# Designing a nanobody against a Phycisphaerae peptidyl-prolyl cis-trans isomerase

Target isomerase: METAVAYPQAIIETDKGTITVELWDDVAPNHVKNMLDLGAKGFYDGLGFHRILDNFVIQGGCPNTKEGANGMPGTGGPGYNVNAEFNDKQHEEGVLSMARSADPNSAGSQFFICLSRGGCQHLDGEYTAFGKVIDGMDVVEAIAGVKKDGNGFPEGEMPRMTGGIKAVETA

Starting nanobody: QVQLVESGGGLVQAGGSLRLSCAASGISLRDYDMAWYRQDPGKQRALVARIFVGGSTYYDDSVKGRFTISRDNAKNTVHLQMNSLKPEDTAVYYCNAWFIFTSEAYWGQGTQVTVSS

Folding the sequences together gives this model.
Amino acid sequence: METAVAYPQAIIETDKGTITVELWDDVAPNHVKNMLDLGAKGFYDGLGFHRILDNFVIQGGCPNTKEGANGMPGTGGPGYNVNAEFNDKQHEEGVLSMARSADPNSAGSQFFICLSRGGCQHLDGEYTAFGKVIDGMDVVEAIAGVKKDGNGFPEGEMPRMTGGIKAVETA
Amino acid sequence: QVQLVESGGGLVQAGGSLRLSCAASGISLRDYDMAWYRQDPGKQRALVARIFVGGSTYYDDSVKGRFTISRDNAKNTVHLQMNSLKPEDTAVYYCNAWFIFTSEAYWGQGTQVTVSS
């Protein structure tokens, strides 16, 4: 009997609804482990999507977005870096990929979700794609639709991962 | 080494036009949101216009309809077309590059724009 390789799944629980993702642990095992480990520790609980760029991405997962934090949104991480796991997955609508500085080995906790292929295709092979939305793209679009200032930061209440990120248990 | 070099500033009469250019080296602008800021005499730098990696634009209300930001990723340049210039537009104009996913940013040295009445 043949069985297909099943990807682990996670739920991103937000104030705008639930996003379900599959995580590509064959091509980006350390990035997948990092997201699930941080999620299990409650690291993402209450963190926001602080940067939202029309027809490009929604970006979140910075600890400085938590209410009461003292740092600048976008400048924080988990206190360590995750090395690049560049691969052949294309940055299509709904793909999860890892934010980084210009140093390819500088990823931490911040990630983004692609809003369009046309806006994201130049990221292929240069950013670690590690998963995709399999349910809740309407929630992603609701997050993307909030009002933003000239820097792409939400002007009103920042959309938040109010329930954090949780692995889906296989039964 | 990253460099942003502005050009195209100068003295112009009110109602005139200037085109500012920003040439980048040491980075590929493909991964940067690009912006023009200006510093009015005695004030802090203020955002004038931004062009995002995805191609969308933002303009301060004081320049909407008069200024147009554009980018040419193949030439690694950004431009600001400034029309219907007013004496209030007199400032040093700075090119800014902001890496799309972090707070990493680069600034040019600035170019003076002076609009006489």
């Amino acid at each position: 009997m043949e069985t297909a390789v099943a990807y682990p799944q996670a739920i991103i629980e937000t104030d705008k609804g639930t996003i379900t993702v599959e995580l590509w642990d064959d091509v980006a095992p350390n990035h997948v482990k990092n997201m699930l480990d941080l999620g299990a520790k409650g690291f993402y609980d209450g963190l926001g999507f602080h940067r939202i760029l029309d027809n490009f991405v929604i970006q979140g997962g910075c600890p400085n977005t938590k209410e009461g934090a003292n740092g600048m949104p976008g400048t924080g991480g988990p206190g360590y870096n995750v090395n690049a796991e560049f691969n052949d997955k294309q940055h299509e609508e709904g793909v999860l990929s890892m934010a980084r500085s210009a140093d390819p080995n500088s990823a931490g906790s911040q990630f983004f979700i692609c809003l369009s292929r046309g806006g994201c295709q130049h990221l292929d092979g240069e950013y670690t794609a590690f998963g995709k939305v399999i349910d809740g793209m309407d929630v992603v679009e609701a997050i993307a639709g909030v009002k933003k200032d000239g820097n792409g930061f939400p002007e009103g209440e920042m959309p938040r991962m109010t329930g954090g990120i949780k692995a889906v248990e296989t039964a | 080494q990253v460099q942003l070099v502005e050009s195209g500033g100068g003295l112009v009469q009110a109602g005139g036009s200037l085109r500012l250019s920003c040439a980048a080296s040491g980075i590929s602008l493909r991964d940067y949101d690009m912006a023009w800021y200006r510093q009015d005499p005695g004030k802090q730098r203020a955002l004038v216009a931004r062009i995002f990696v995805g191609g969308s634009t933002y303009y301060d209300d004081s320049v909407k309809g008069r200024f147009t930001i554009s980018r040419d990723n193949a030439k690694n340049t950004v431009h600001l077309q400034m029309n219907s210039l007013k004496p209030e537009d007199t400032a040093v104009y700075y090119c800014n590059a902001w890496f799309i996913f972090t707070s990493e940013a680069y600034w040019g040295q600035g170019t003076q724009v002076t609009v006489s009445s």

The site combines strand residues of the target (Arg51, Phe56, Gln59, Phe112), surrounding loops (Ala99 to Ala102, Gly150 and Asn151) and the helical His122. The nanobody's CDR3 reaches the strands, while CDR2 lies against Gly150 and Asn151. Numbering is sequential along each chain and follows no antibody scheme.

All structures and binding effects here are computed, not measured. Each trial makes replacements in the nanobody and is compared with the reference, the best design so far.

## Trial 1

With Phe101Val, predicted affinity falls sharply. In the reference, this CDR3 ring sits among the target's Phe56, Gln59, Ala99, Phe112 and Tyr127, and its backbone hydrogen bonds to Gln59. The variant has no reliable pose, probably because valine is too small to fill this largely hydrophobic pocket.

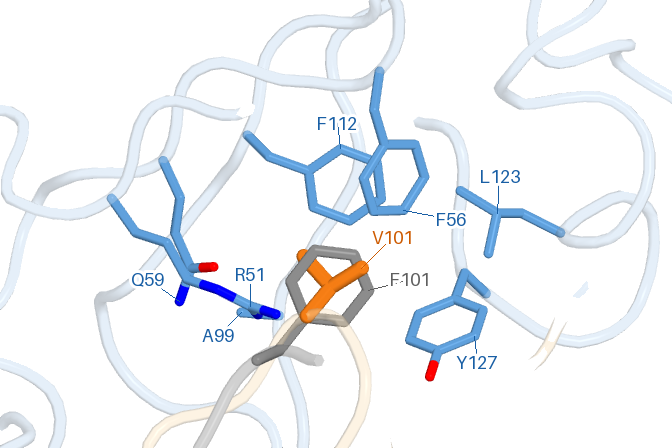
Phe101Val near target Phe56, Gln59 and Phe112, with the old side chain gray, the new one orange and target residues blue. The close-ups each come from a single predicted structure, whose polar contacts are dashed; the text follows the consensus of the predictions, so the two can differ.

## Trial 2

Arg50Leu/Phe52Met/Tyr58Phe/Ile100Asn is a far poorer predicted binder, with no dependable placement. Leucine cannot reproduce Arg50's hydrogen bonds to target Gly150 and Asn151. The other replacements alter residues resting on the target's Leu53, Gly150 and Phe56, so the cause cannot be singled out.

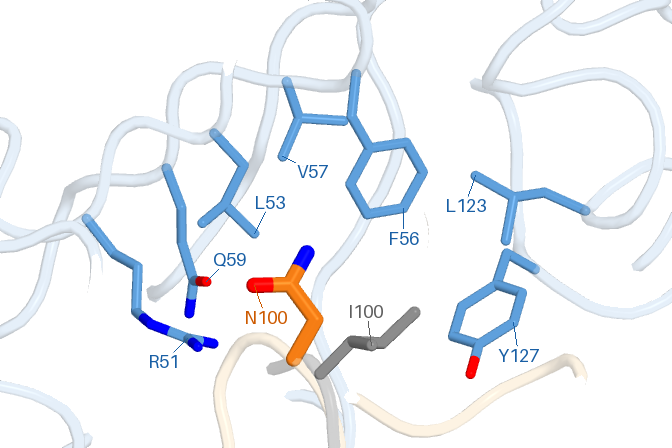
Ile100Asn, laid onto the reference pose, near target Arg51, Leu53 and Phe56.

## Trial 3

Asp31Ser/Ile100Val/Thr102Arg underperforms in silico. Ser31 removes a negative charge near target Glu126 and hydrogen bonds to Tyr127. Val100 keeps isoleucine's contacts, and Arg102 reaches target Arg100 as well as Ser101. These changes look harmless or helpful and do not explain the loss.

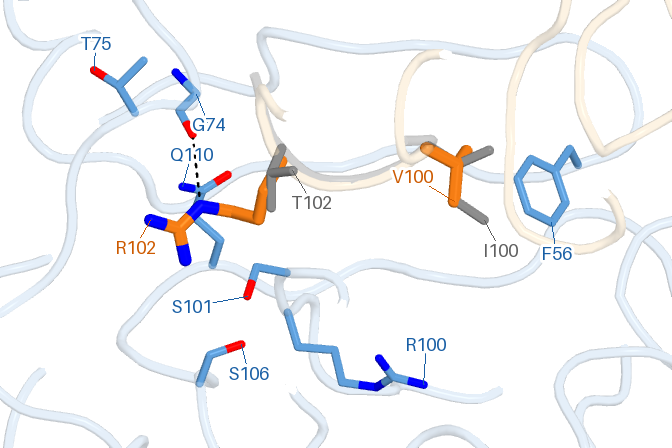
Ile100Val and Thr102Arg near target Phe56, Arg100 and Ser101.

## Trial 4

The modelled interaction gets weaker with Tyr32Asn/Ile100Leu/Thr102Ser/Glu104Asp. Leu100 still touches target Phe56 but loses the backbone hydrogen bond to Arg51, and the nanobody's Arg50 now lies near that same positive residue. Either could contribute. Ser102 stays on target Ser101, while positions 32 and 104 make little contact before or after.

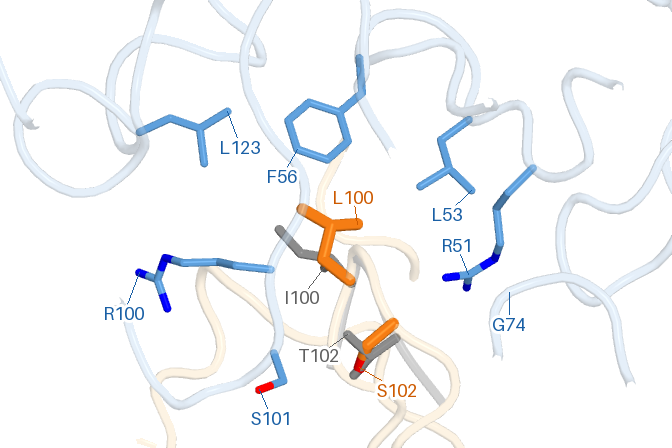
Ile100Leu and Thr102Ser near target Arg51, Phe56 and Ser101.

## Trial 5

Phe52Ile/Phe99Gly/Phe101Leu/Thr102Arg underperforms badly in silico and yields no trustworthy pose. It strips aromatic rings from target Leu53, from Ser101 and Ala102, and from the Phe112 pocket. Glycine may also loosen CDR3, though no replacement is isolated.

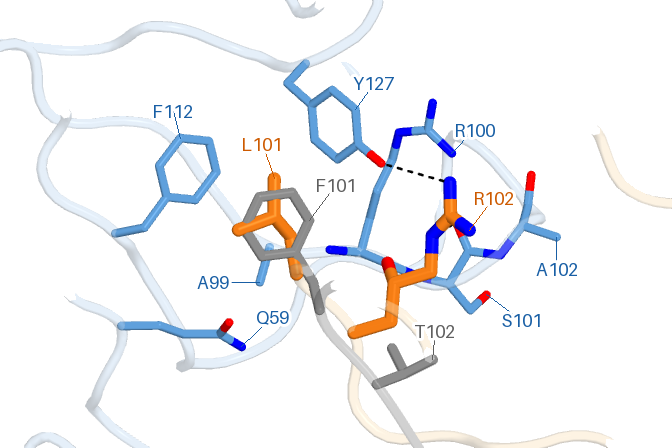
Phe101Leu and Thr102Arg near target Ala99, Arg100 and Phe112.

## Trial 6

Ser103His leaves predicted affinity about the same. Serine only grazes the target loop from Pro73 to Thr75, whereas histidine rests on Met72, Gly74 and Thr75 and hydrogen bonds to the Pro73 backbone. The added contact brings no clear benefit, and the reference stays.

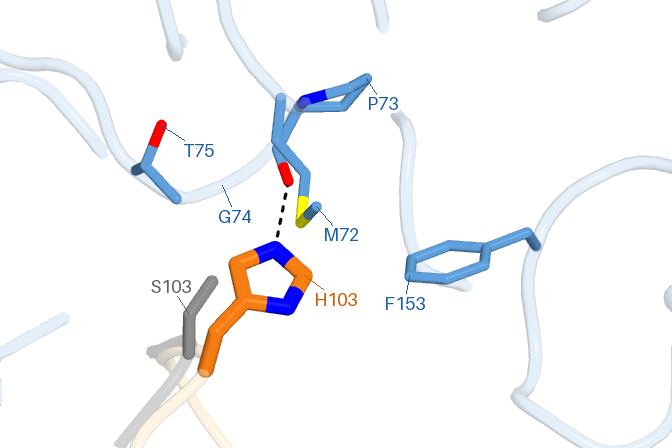
Ser103His beside target Met72, Pro73, Gly74 and Thr75.

## Trial 7

Phe52Leu makes a poorer predicted binder. In CDR2, phenylalanine touches target Leu53 and Asn151, but leucine reaches only Leu53. New CDR3 contacts with the target's Met72, Pro73 and Arg100 do not compensate, suggesting that the broad ring fits this surface better.

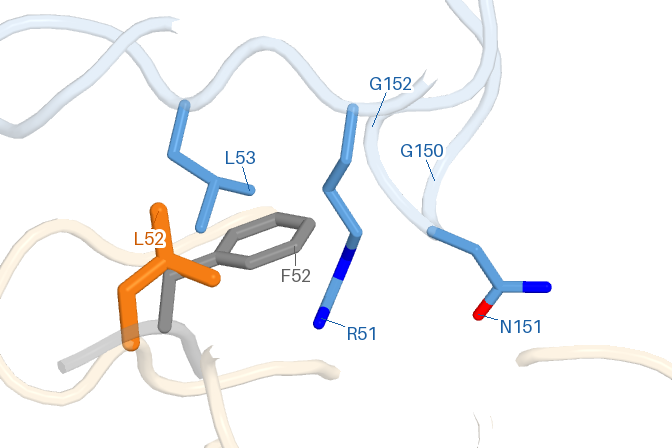
Phe52Leu near target Leu53 and Asn151.

## Trial 8

Predicted affinity falls steeply for Arg30Lys/Tyr58Thr/Ile100Tyr, and its pose is uncertain. The original residues lie against the target's His122, Gly150 and Phe56, respectively. Threonine offers less surface and tyrosine may crowd position 100, but these effects cannot be separated.

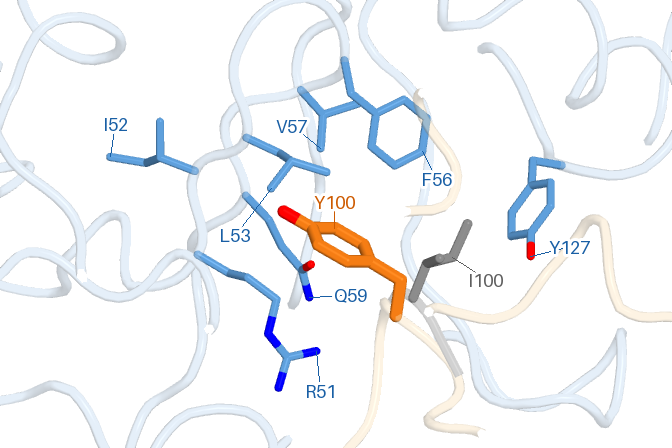
Ile100Tyr near target Arg51, Phe56 and Val57.

## Trial 9

Arg50Asn/Ile100Glu/Thr102Arg outperforms the reference in silico, and all three replacements carry forward. Asn50 keeps the hydrogen bonds to target Asn151 and the Gly150 backbone with a shorter, neutral side chain. Glu100 retains the contacts with target Arg51 and Phe56 and adds a hydrogen bond to His122. Arg102 extends across target Ala99 to Ser101 and Gln110, and hydrogen bonds to the Ser106 backbone.

Elsewhere, framework Tyr37 gains a hydrogen bond to target Asn151, while Phe52 and Trp98 lose contact with it. The new polar bonds plausibly help, but Arg102 also appeared in weaker variants, so the credit belongs to the combination.

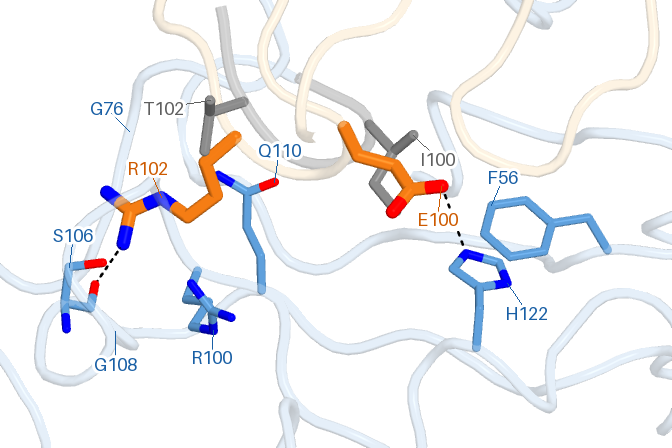
Thr102Arg and Ile100Glu near target Arg100, Ser106, Gln110 and His122.

## Trial 10

With Asp33Tyr, the modelled interaction gets much weaker and no convincing pose remains. This CDR1 aspartate forms a salt bridge with target Arg51. A bulky, neutral ring cannot supply that charge pairing, which likely helps hold the nanobody in place.

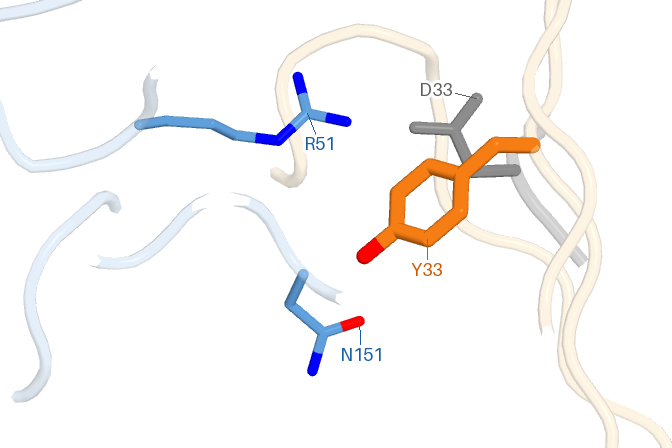
Asp33Tyr near target Arg51 and Asn151.

## Trial 11

Asp31Gly/Gly54Asn/Ser56Phe/Ser103Pro is a better predicted binder and becomes the reference. Two CDR2 positions that had no steady contact now engage the target: Asn54 hydrogen bonds to the Gly119 backbone and touches His122, and the nanobody's new Phe56 lies on Asn55 and Gly119.

Gly31 removes the negative charge near target Glu126. Pro103, lacking an amide hydrogen, loses the backbone bond that Ser103 makes to target Gly74 in the previous reference, but stays against Gly74 and Thr75. The wider footprint and reduced repulsion may both contribute.

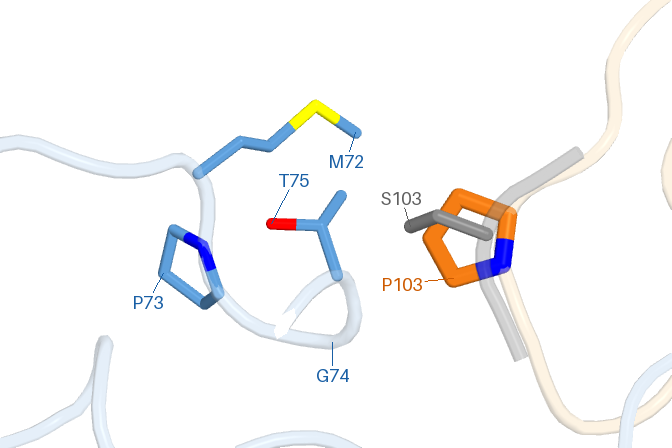
Ser103Pro beside target Met72, Gly74 and Thr75.

## Trial 12

Tyr58Arg sends predicted affinity down sharply, leaving no reliable pose. Tyr58 rests on target Gly150, where the absence of a side chain exposes the backbone. Tyrosine's flat ring probably suits that surface better than a flexible, charged chain.

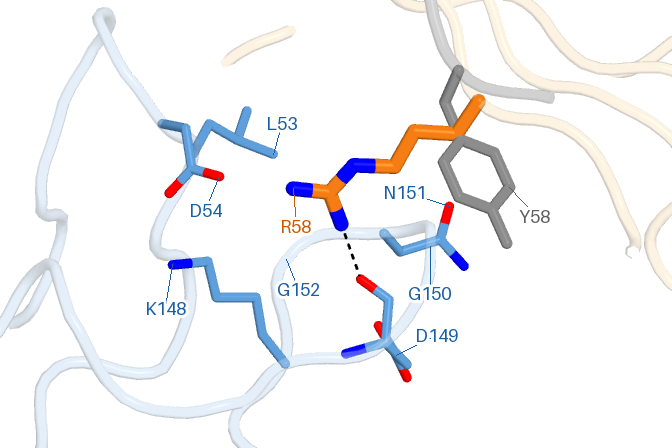
Tyr58Arg near target Asp149, Gly150 and Asn151.

## Trial 13

Val53Tyr/Phe56Ser/Phe101Ile/Pro103Lys is a much poorer predicted binder and cannot be placed with confidence. It enlarges the residue against target His122, removes the ring on Asn55 and Gly119, and puts a charge where proline met Gly74 and Thr75. It also takes the ring out of the Phe112 pocket, which trial 1 suggests could be damaging enough alone.

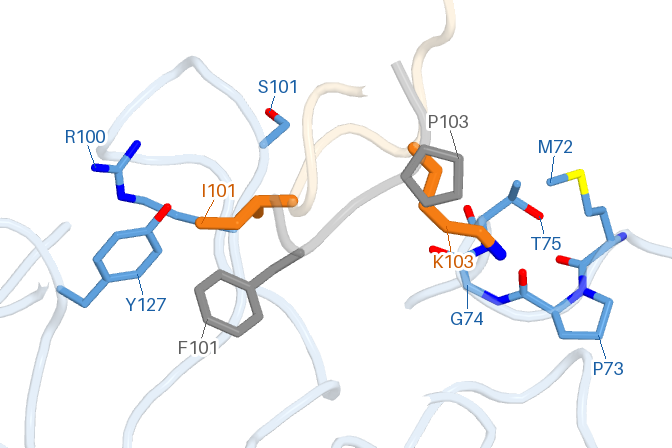
Phe101Ile and Pro103Lys, laid onto the reference pose, near target Gly74, Thr75 and Tyr127.

## Trial 14

The modelled interaction gets much stronger with Trp98Arg, which is carried forward. In the reference, this CDR3 tryptophan sits against target Met72 and Phe153. Arginine only brushes Asn151, and the nanobody's Glu100 loses its backbone hydrogen bond to target Arg51. The contacts do not explain the gain, though removing the bulky ring might let CDR3 settle more comfortably.

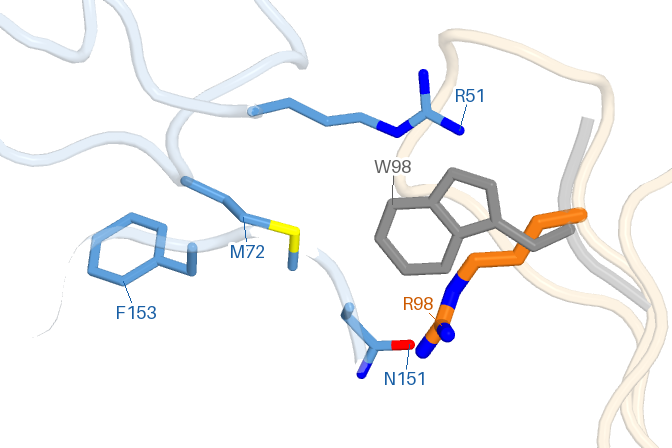
Trp98Arg near target Met72, Asn151 and Phe153.

## Trial 15

Tyr32Phe/Phe56Leu/Tyr58Trp underperforms in silico. Leu56 only skims target Asp54 and Asn55, where phenylalanine covered Asn55 and Gly119. Trp58 stays on target Gly150, and position 32 loses a faint contact with Ala102. Glu100 regains its bond to target Arg51, while Pro103 loses contact with Met72. Reduced packing at nanobody position 56 is a plausible but unisolated cause.

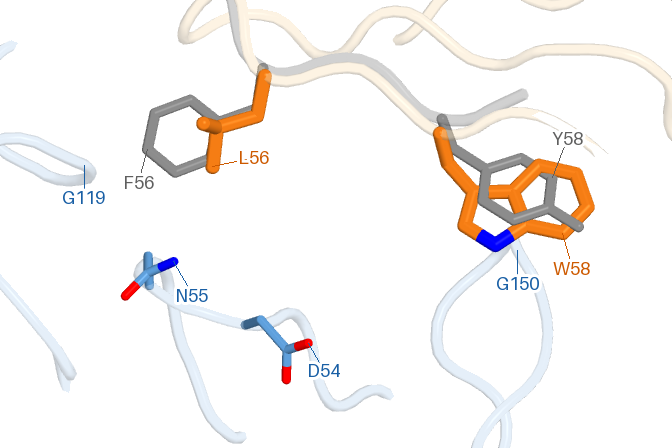
Phe56Leu and Tyr58Trp near target Asn55, Gly119 and Gly150.

## What this target wants from a binder

The best design comes from trial 14. It is a far better predicted binder than the start and has a confidently modelled interface.

Final nanobody: QVQLVESGGGLVQAGGSLRLSCAASGISLRGYDMAWYRQDPGKQRALVANIFVNGFTYYDDSVKGRFTISRDNAKNTVHLQMNSLKPEDTAVYYCNARFEFRPEAYWGQGTQVTVSS

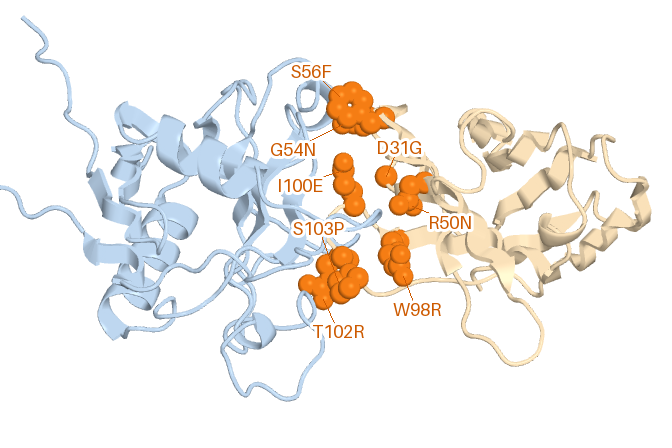
The final complex, with the target pale blue, the nanobody pale orange and side chains that differ from the start as orange spheres.

The predictions favor a nanobody with Phe101 in the pocket around target Phe56 and Phe112, and acidic Asp33 paired with target Arg51. They also favor the rings of Phe52 on target Leu53 and Tyr58 on target Gly150. Each replacement tested alone at these positions lowers predicted affinity. The clearest isolated gain comes from arginine in place of tryptophan at position 98.

Other preferences are supported only in combination. These include hydrogen-bonding side chains at Asn50, Asn54 and Glu100, facing target Asn151, Gly119 and His122, and an aromatic at position 56. Gly31 near the target's acidic Glu126, Arg102 along its Arg100 loop and Pro103 against its Gly74 loop complete the set.

The predictions argue against shrinking the ring at 101 or 52, trading the acid at 33 for a bulky neutral residue, or putting arginine at 58. Extra contact alone is a poor guide, since His103 adds contact without a predicted benefit and Arg98 gives up contact for a large one.